Designing a minibinder against a Vibrio DUF3775 protein

A glutamate sits in a loop between a lysine and a methionine, offering a negative charge at a site that also holds a greasy patch. The site belongs to our target, a DUF3775 domain-containing protein from Vibrio, and the binder is a helical protein of 69 residues. Every structure and outcome here is a computer prediction, untested by experiment.

Target sequence, possibly one domain of the protein: MKNEINNIIQIESKIINQSEKLKARYGIKDLGLNMQEPKHMEYVFECNKISEELSDYLKTLSDDDLSQLVALMYAGRDRLAFNKKDEFNQYYESIKEQGFTNRNTCIRKICEKEMSLSTYYSRALNMVHSLNFDVDTDFHKSK

Starting binder: SAIDEAIRLIGEAFEEIEKVEDPEVKERLLSKQHKVARLVFRFVDPGMTPDEVEELLRSIASENGLTVI

The binder's first helix lies against the target's Gly32, Leu33, Met35 and Met41. Its second runs across the site to that glutamate, Glu114, and its third reaches Arg77 and Lys113. Each variant mutates the working design, the best binder so far, and is compared with it.

1. What happens if binder isoleucine 7 goes to glutamine and arginine 38 to serine? Prediction: a large drop in affinity. No reliable binding pose emerges. In the starting binder, Ile7 rests on the target's Met35 and Met41, while Arg38 hydrogen-bonds to target Ser19 and forms a salt bridge with Glu114. Glutamine is polar for a methionine patch and serine is short and uncharged, so either could be responsible.

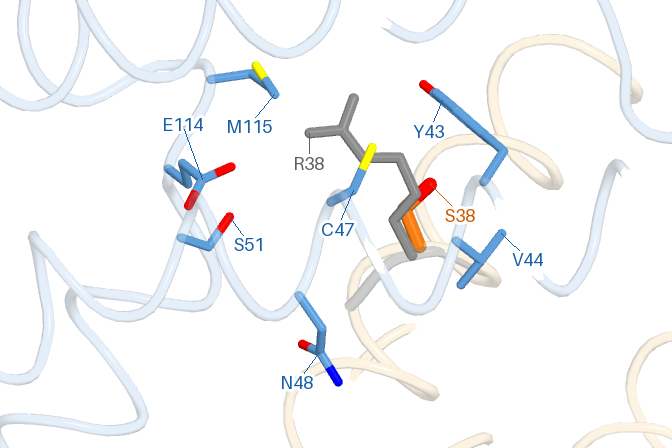
Arginine 38 to serine near target Cys47, Asn48 and Glu114, with the old side chain gray, the new one orange and target residues blue. Only one of the repeated predictions is pictured each time, with dashes for its possible hydrogen bonds; some don't hold up in repeat predictions, and the text doesn't count them.

2. How about glutamate 27 to tryptophan with histidine 34 to methionine, both in the second helix? Prediction: affinity is expected to fall. Binder Glu27 only grazes the target's Leu31, but His34 hydrogen-bonds to that residue's backbone and to target Tyr43. Methionine cannot replace those bonds, a plausible cost, although the variant's placement is too uncertain to clear the bulky tryptophan of blame.

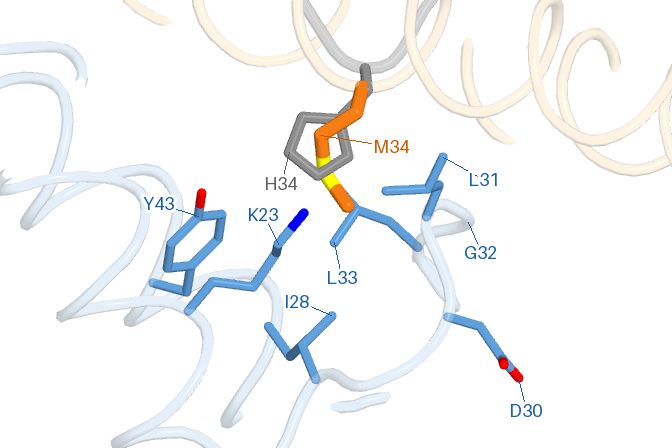
Histidine 34 to methionine, with target Leu31, Leu33 and Tyr43.

3. What comes of phenylalanine 14 to tyrosine and alanine 37 to leucine? Prediction: this pair should sharply reduce affinity. Binder Phe14 lies along the target's Gly32, Leu33 and Met35, and Ala37 just brushes target Leu33 and Val44. Both mutations add bulk by the same loop and may crowd it, but there is no dependable pose to confirm that.

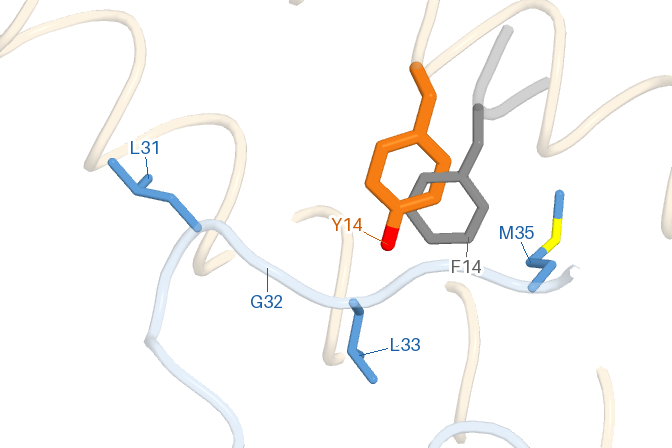
Phenylalanine 14 to tyrosine beside target Gly32, Leu33 and Met35.

4. Where do isoleucine 10 to arginine and glutamate 63 to serine lead? Prediction: to much lower expected affinity, with no settled pose. Binder Ile10 contacts the target's Met35, and Glu63, in the third helix, forms salt bridges with target Arg77 and Lys113. The variant puts a charge on a greasy surface and removes one that had partners, and both probably hurt.

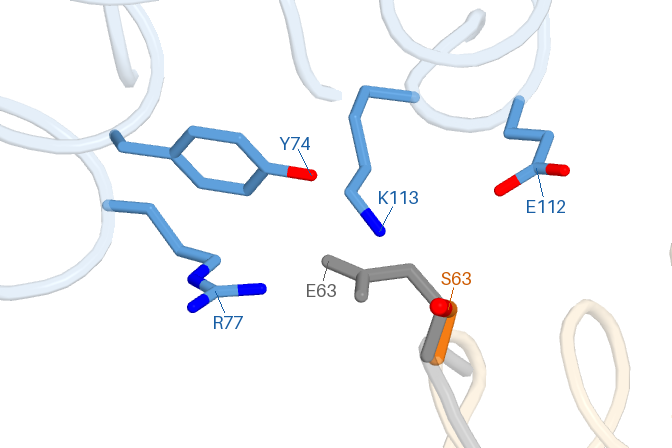
Glutamate 63 to serine, with target Arg77 and Lys113.

5. What about arginine 38 to glutamate alongside leucine 39 to methionine? Prediction: modelled affinity falls steeply. The binder can no longer be placed with confidence. Its Leu39 leans on the target's Glu112, something methionine might also manage. Reversing the charge at 38 looks more damaging, since it could turn attraction to target Glu114 into repulsion.

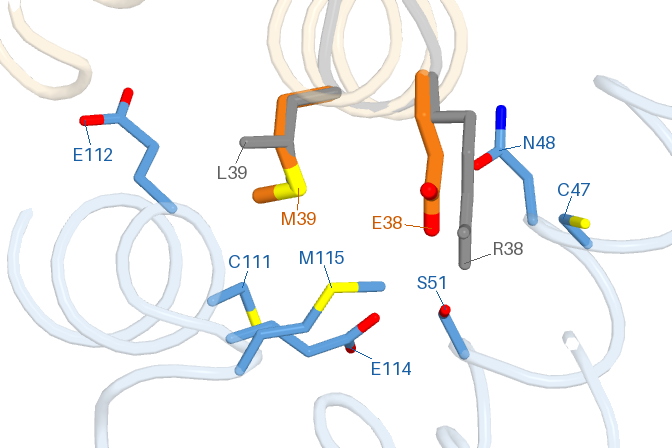
Arginine 38 to glutamate and leucine 39 to methionine, overlaid on the earlier pose near target Glu112 and Glu114.

6. How does the binder respond to lysine 35 to alanine and phenylalanine 43 to glutamine? Prediction: a major loss of affinity. Binder Lys35 hydrogen-bonds to the target's Glu114 backbone and touches Met115, while binder Phe43 sits against target Arg108 and Cys111. Alanine lacks the reach and glutamine the flat nonpolar face, which may be why no convincing pose is found.

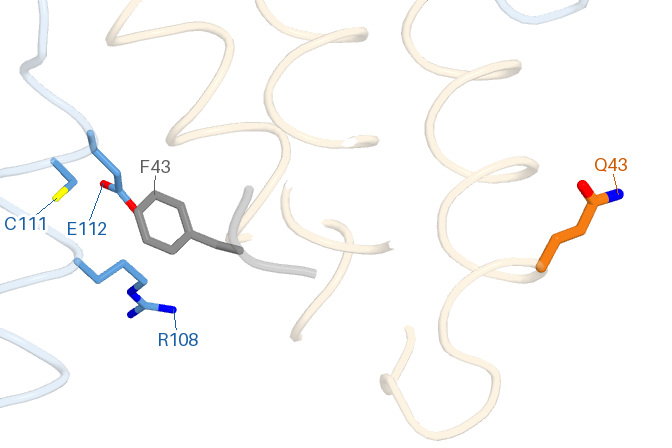
Phenylalanine 43 to glutamine, overlaid on the earlier pose beside target Arg108, Cys111 and Glu112.

7. And arginine 38 to isoleucine with phenylalanine 43 to glutamate? Prediction: affinity is expected to be greatly reduced. The pose is again unreliable. Isoleucine cannot make arginine's polar links to the target's Ser19 and Glu114, and glutamate replaces a ring with a negative charge near target Glu112. The two effects cannot be separated.

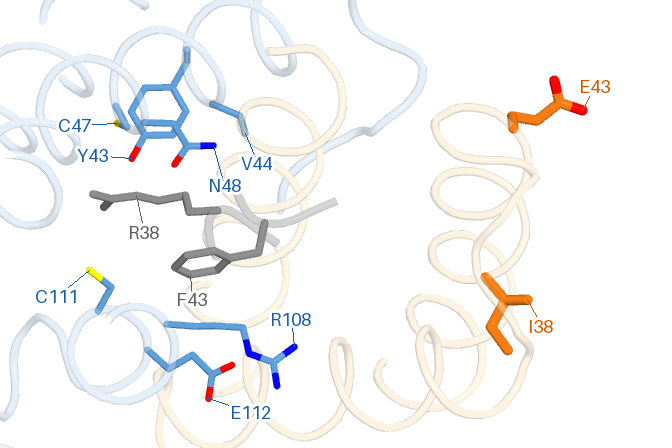
Arginine 38 to isoleucine and phenylalanine 43 to glutamate, overlaid on the earlier pose with target Cys47, Arg108 and Glu112.

8. What do isoleucine 3 to leucine and phenylalanine 41 to leucine do? Prediction: they are expected to enhance affinity. Binder Phe41 spans the target's Met35, Met41, Val44 and Phe45, whereas the smaller leucine keeps just Met41 and Val44. Target Phe45 now meets binder Leu3, where isoleucine had no lasting contact, and binder Arg38 gains target Met115. The leucines may share this patch more comfortably, though neither can be credited alone. Both enter the working design.

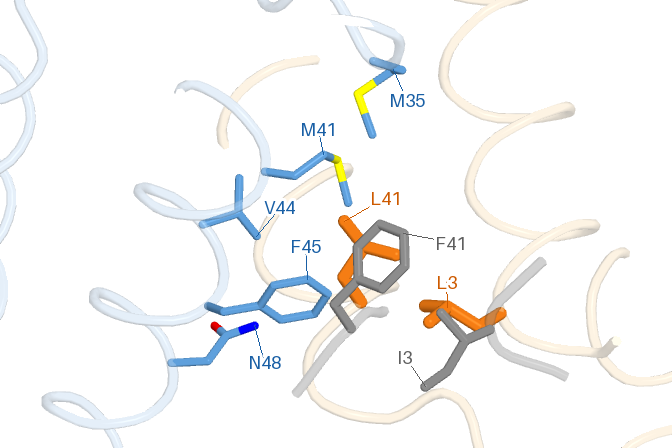
Phenylalanine 41 to leucine and isoleucine 3 to leucine, with target Met41, Val44 and Phe45.

9. What follows from isoleucine 7 to phenylalanine and arginine 42 to lysine? Prediction: far weaker binding. Binder Phe7 keeps the target's Met35 and Met41. Lys42 still touches target Asn48 and Ser51, but lacks arginine's Cys111 contact, Ser51 backbone hydrogen bond and Glu114 salt bridge. Positive charge alone may not replace arginine's longer, forked tip. The new ring could also disturb the fit, as binder Phe14, His34 and Arg38 all shed contacts.

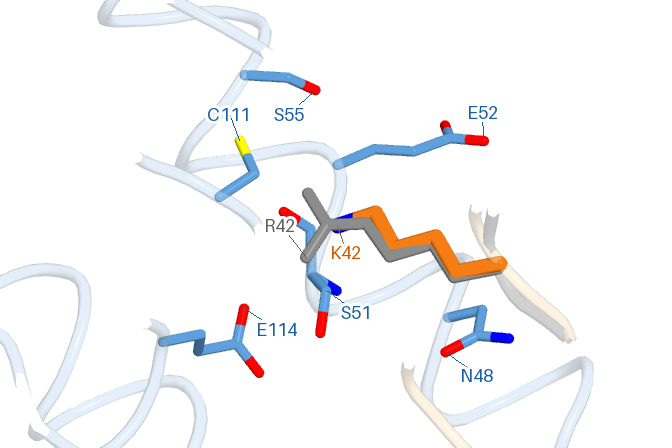
Arginine 42 to lysine among target Asn48, Ser51, Cys111 and Glu114.

10. What if glutamate 27 goes to valine and arginine 38 to phenylalanine? Prediction: computed affinity drops heavily, and no trustworthy pose remains. In the working design, Glu27 rests against the target's Leu31, and Arg38 lies along target Val44, Cys47 and Met115 while bonding to Ser19. A ring could offer nonpolar contact but not that hydrogen bond, so this spot may need both.

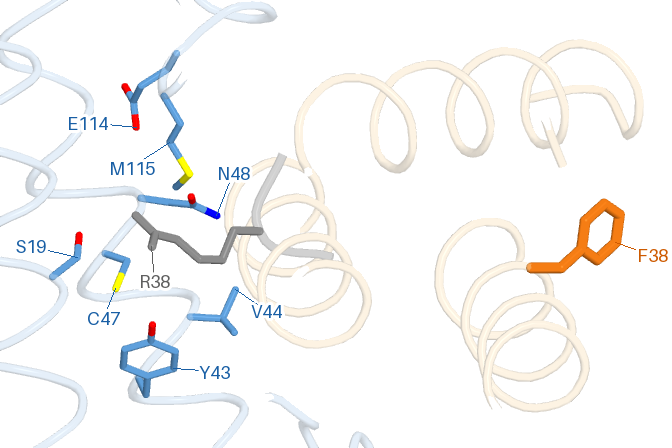
Arginine 38 to phenylalanine, overlaid on the earlier pose with target Ser19, Val44, Cys47 and Met115.

11. How do arginine 38 to phenylalanine and arginine 42 to tyrosine fare together? Prediction: the pair should reduce affinity severely. The binder adopts a different pose, in which both rings touch only the target's Met115. The arginines' links to target Ser19, Ser51 and Glu114 are gone, suggesting that these polar contacts help fix the second helix in place.

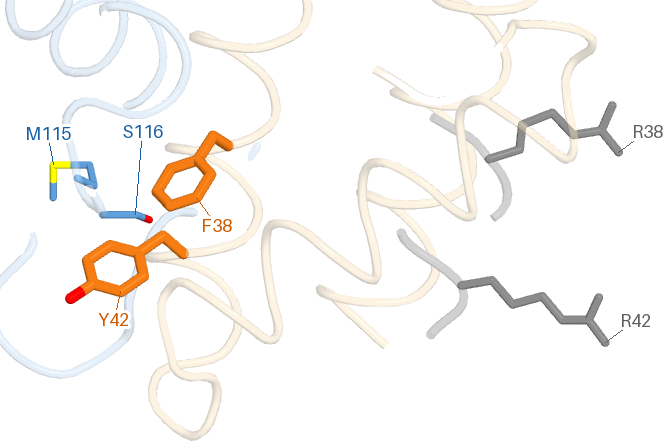
Arginine 38 to phenylalanine and arginine 42 to tyrosine near target Met115 and Ser116, with the old binder superimposed on the variant's pose.

12. What is the effect of leucine 3 to methionine and leucine 41 to alanine? Prediction: a large fall in affinity. The pose changes, and neither new residue holds a steady contact, where the binder's leucines had covered the target's Phe45, Met41 and Val44. Position 41 accommodates a step down from phenylalanine, but alanine is probably too small. The flexible methionine may contribute too.

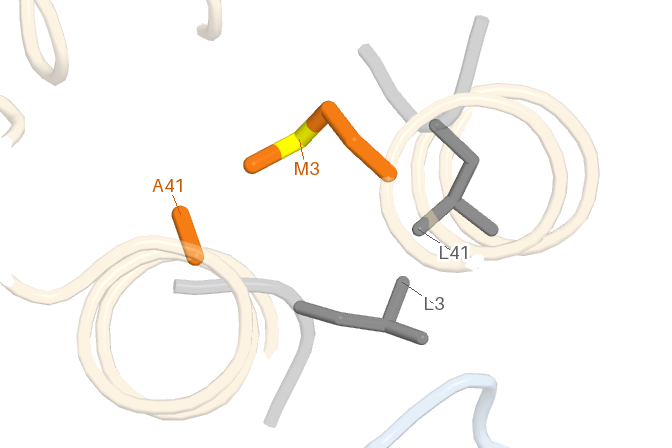
Leucine 41 to alanine and leucine 3 to methionine, with the old binder superimposed on the variant's pose and no target residue close enough to draw.

13. What about alanine 13 to glycine and phenylalanine 14 to methionine, in the first helix? Prediction: enhanced affinity is expected. Position 13 has no regular target contact either way, and binder Met14 touches only the target's Gly32, giving up Leu33 and Met35. However, binder Leu30 now reaches target Gly32, and binder Gln33 hydrogen-bonds to the target's Leu33 backbone. Slimmer side chains may let this loop settle closer. The working design takes both mutations.

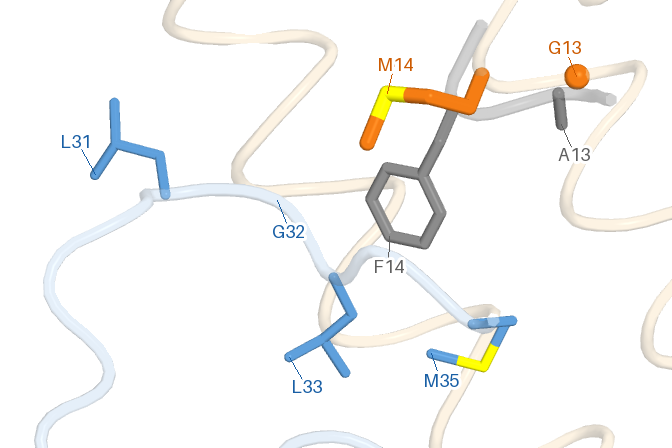
Phenylalanine 14 to methionine and alanine 13 to glycine, with target Gly32, Leu33 and Met35.

14. What happens with glutamate 15 to lysine and serine 31 to histidine? Prediction: affinity should rise. Binder position 15 stays out of steady contact, and histidine at 31, like serine, only skims the target's Leu31. Binder His34 even loses its contact with target Lys23 and its bond to the Leu31 backbone. The contacts do not explain the gain. Both mutations are carried forward.

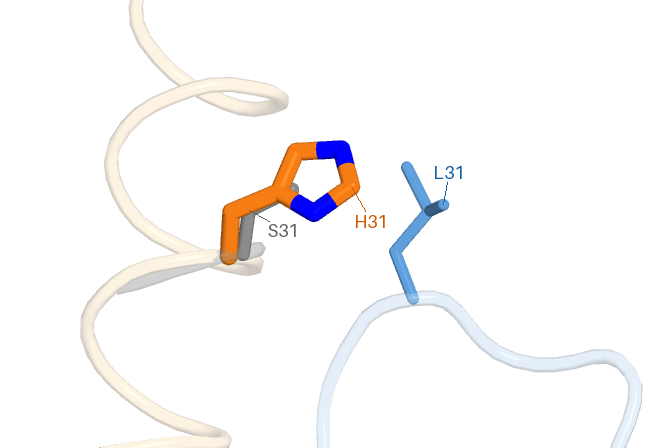
Serine 31 to histidine next to target Leu31.

15. How about glutamate 18 to alanine and glutamine 33 to methionine? Prediction: they are expected to reduce affinity substantially. The binder moves to another pose, with neither position in sustained contact. Glu18 had no such contact before, but binder Gln33 bonded to the target's Leu33 backbone. Losing that bond is a likely cause, though Glu18 could matter indirectly.

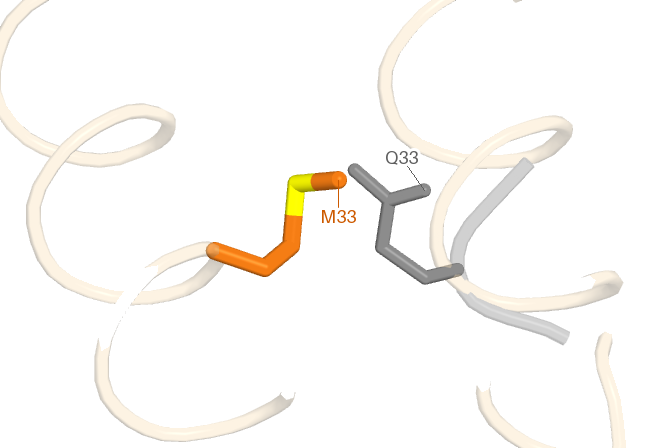
Glutamine 33 to methionine, with the old binder superimposed on the variant's pose and no target residue near enough to show.

16. What results from isoleucine 10 to valine and arginine 42 to tyrosine? Prediction: much weaker binding. Binder Val10 retains the target's Met35. Tyr42 keeps target Asn48, adds Glu52 and hydrogen-bonds to Ser55, but forfeits the Ser51 backbone bond and the Glu114 salt bridge. Lysine lost the same links, which points to them as the important ones.

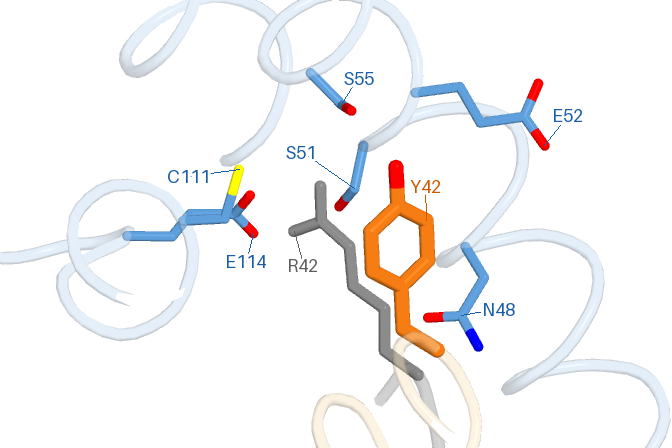
Arginine 42 to tyrosine, with target Ser51, Glu52, Ser55 and Glu114.

The best design is variant 14, which includes the mutations from variants 8 and 13. It has a confidently modelled interface and is predicted to bind far better than the starting binder.

Final binder: SALDEAIRLIGEGMKEIEKVEDPEVKERLLHKQHKVARLVLRFVDPGMTPDEVEELLRSIASENGLTVI

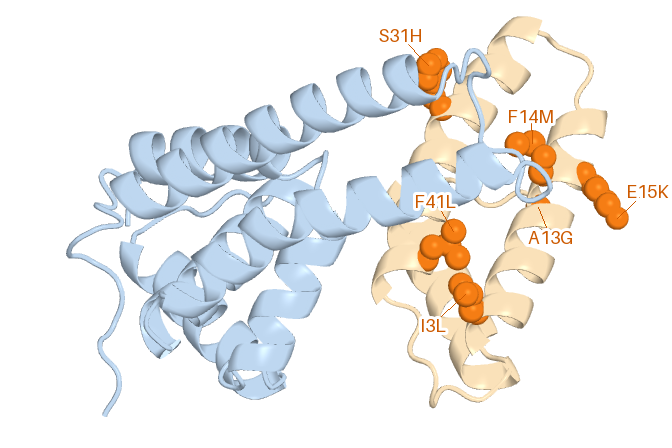
The final complex, with the target pale blue, the binder pale orange and side chains that differ from the start as orange spheres.

So what does this target want? Mutations came in pairs, so each preference is an inference. The predictions most consistently favor arginine at binder positions 38 and 42, the first reaching target Ser19 and the second the Ser51 backbone and Glu114. They also favor midsized nonpolar residues, leucine at 3 and 41 and isoleucine at 7 and 10, against the target's Met35, Met41, Val44 and Phe45.

Along the target's Leu31 to Leu33 loop, they favor binder Met14 beside Gly13, with Gln33 and His34 supplying hydrogen bonds. Elsewhere they support keeping binder Lys35 by target Met115 and Ser116, Phe43 against target Arg108 and Cys111, and Glu63 paired with target Arg77. Binder Lys15 and His31 are favored together for unclear reasons. The predictions argue against replacing either arginine, even with lysine at 42, putting polar groups on the methionine patch, adding bulk at 14 and 37, or shrinking 41 to alanine.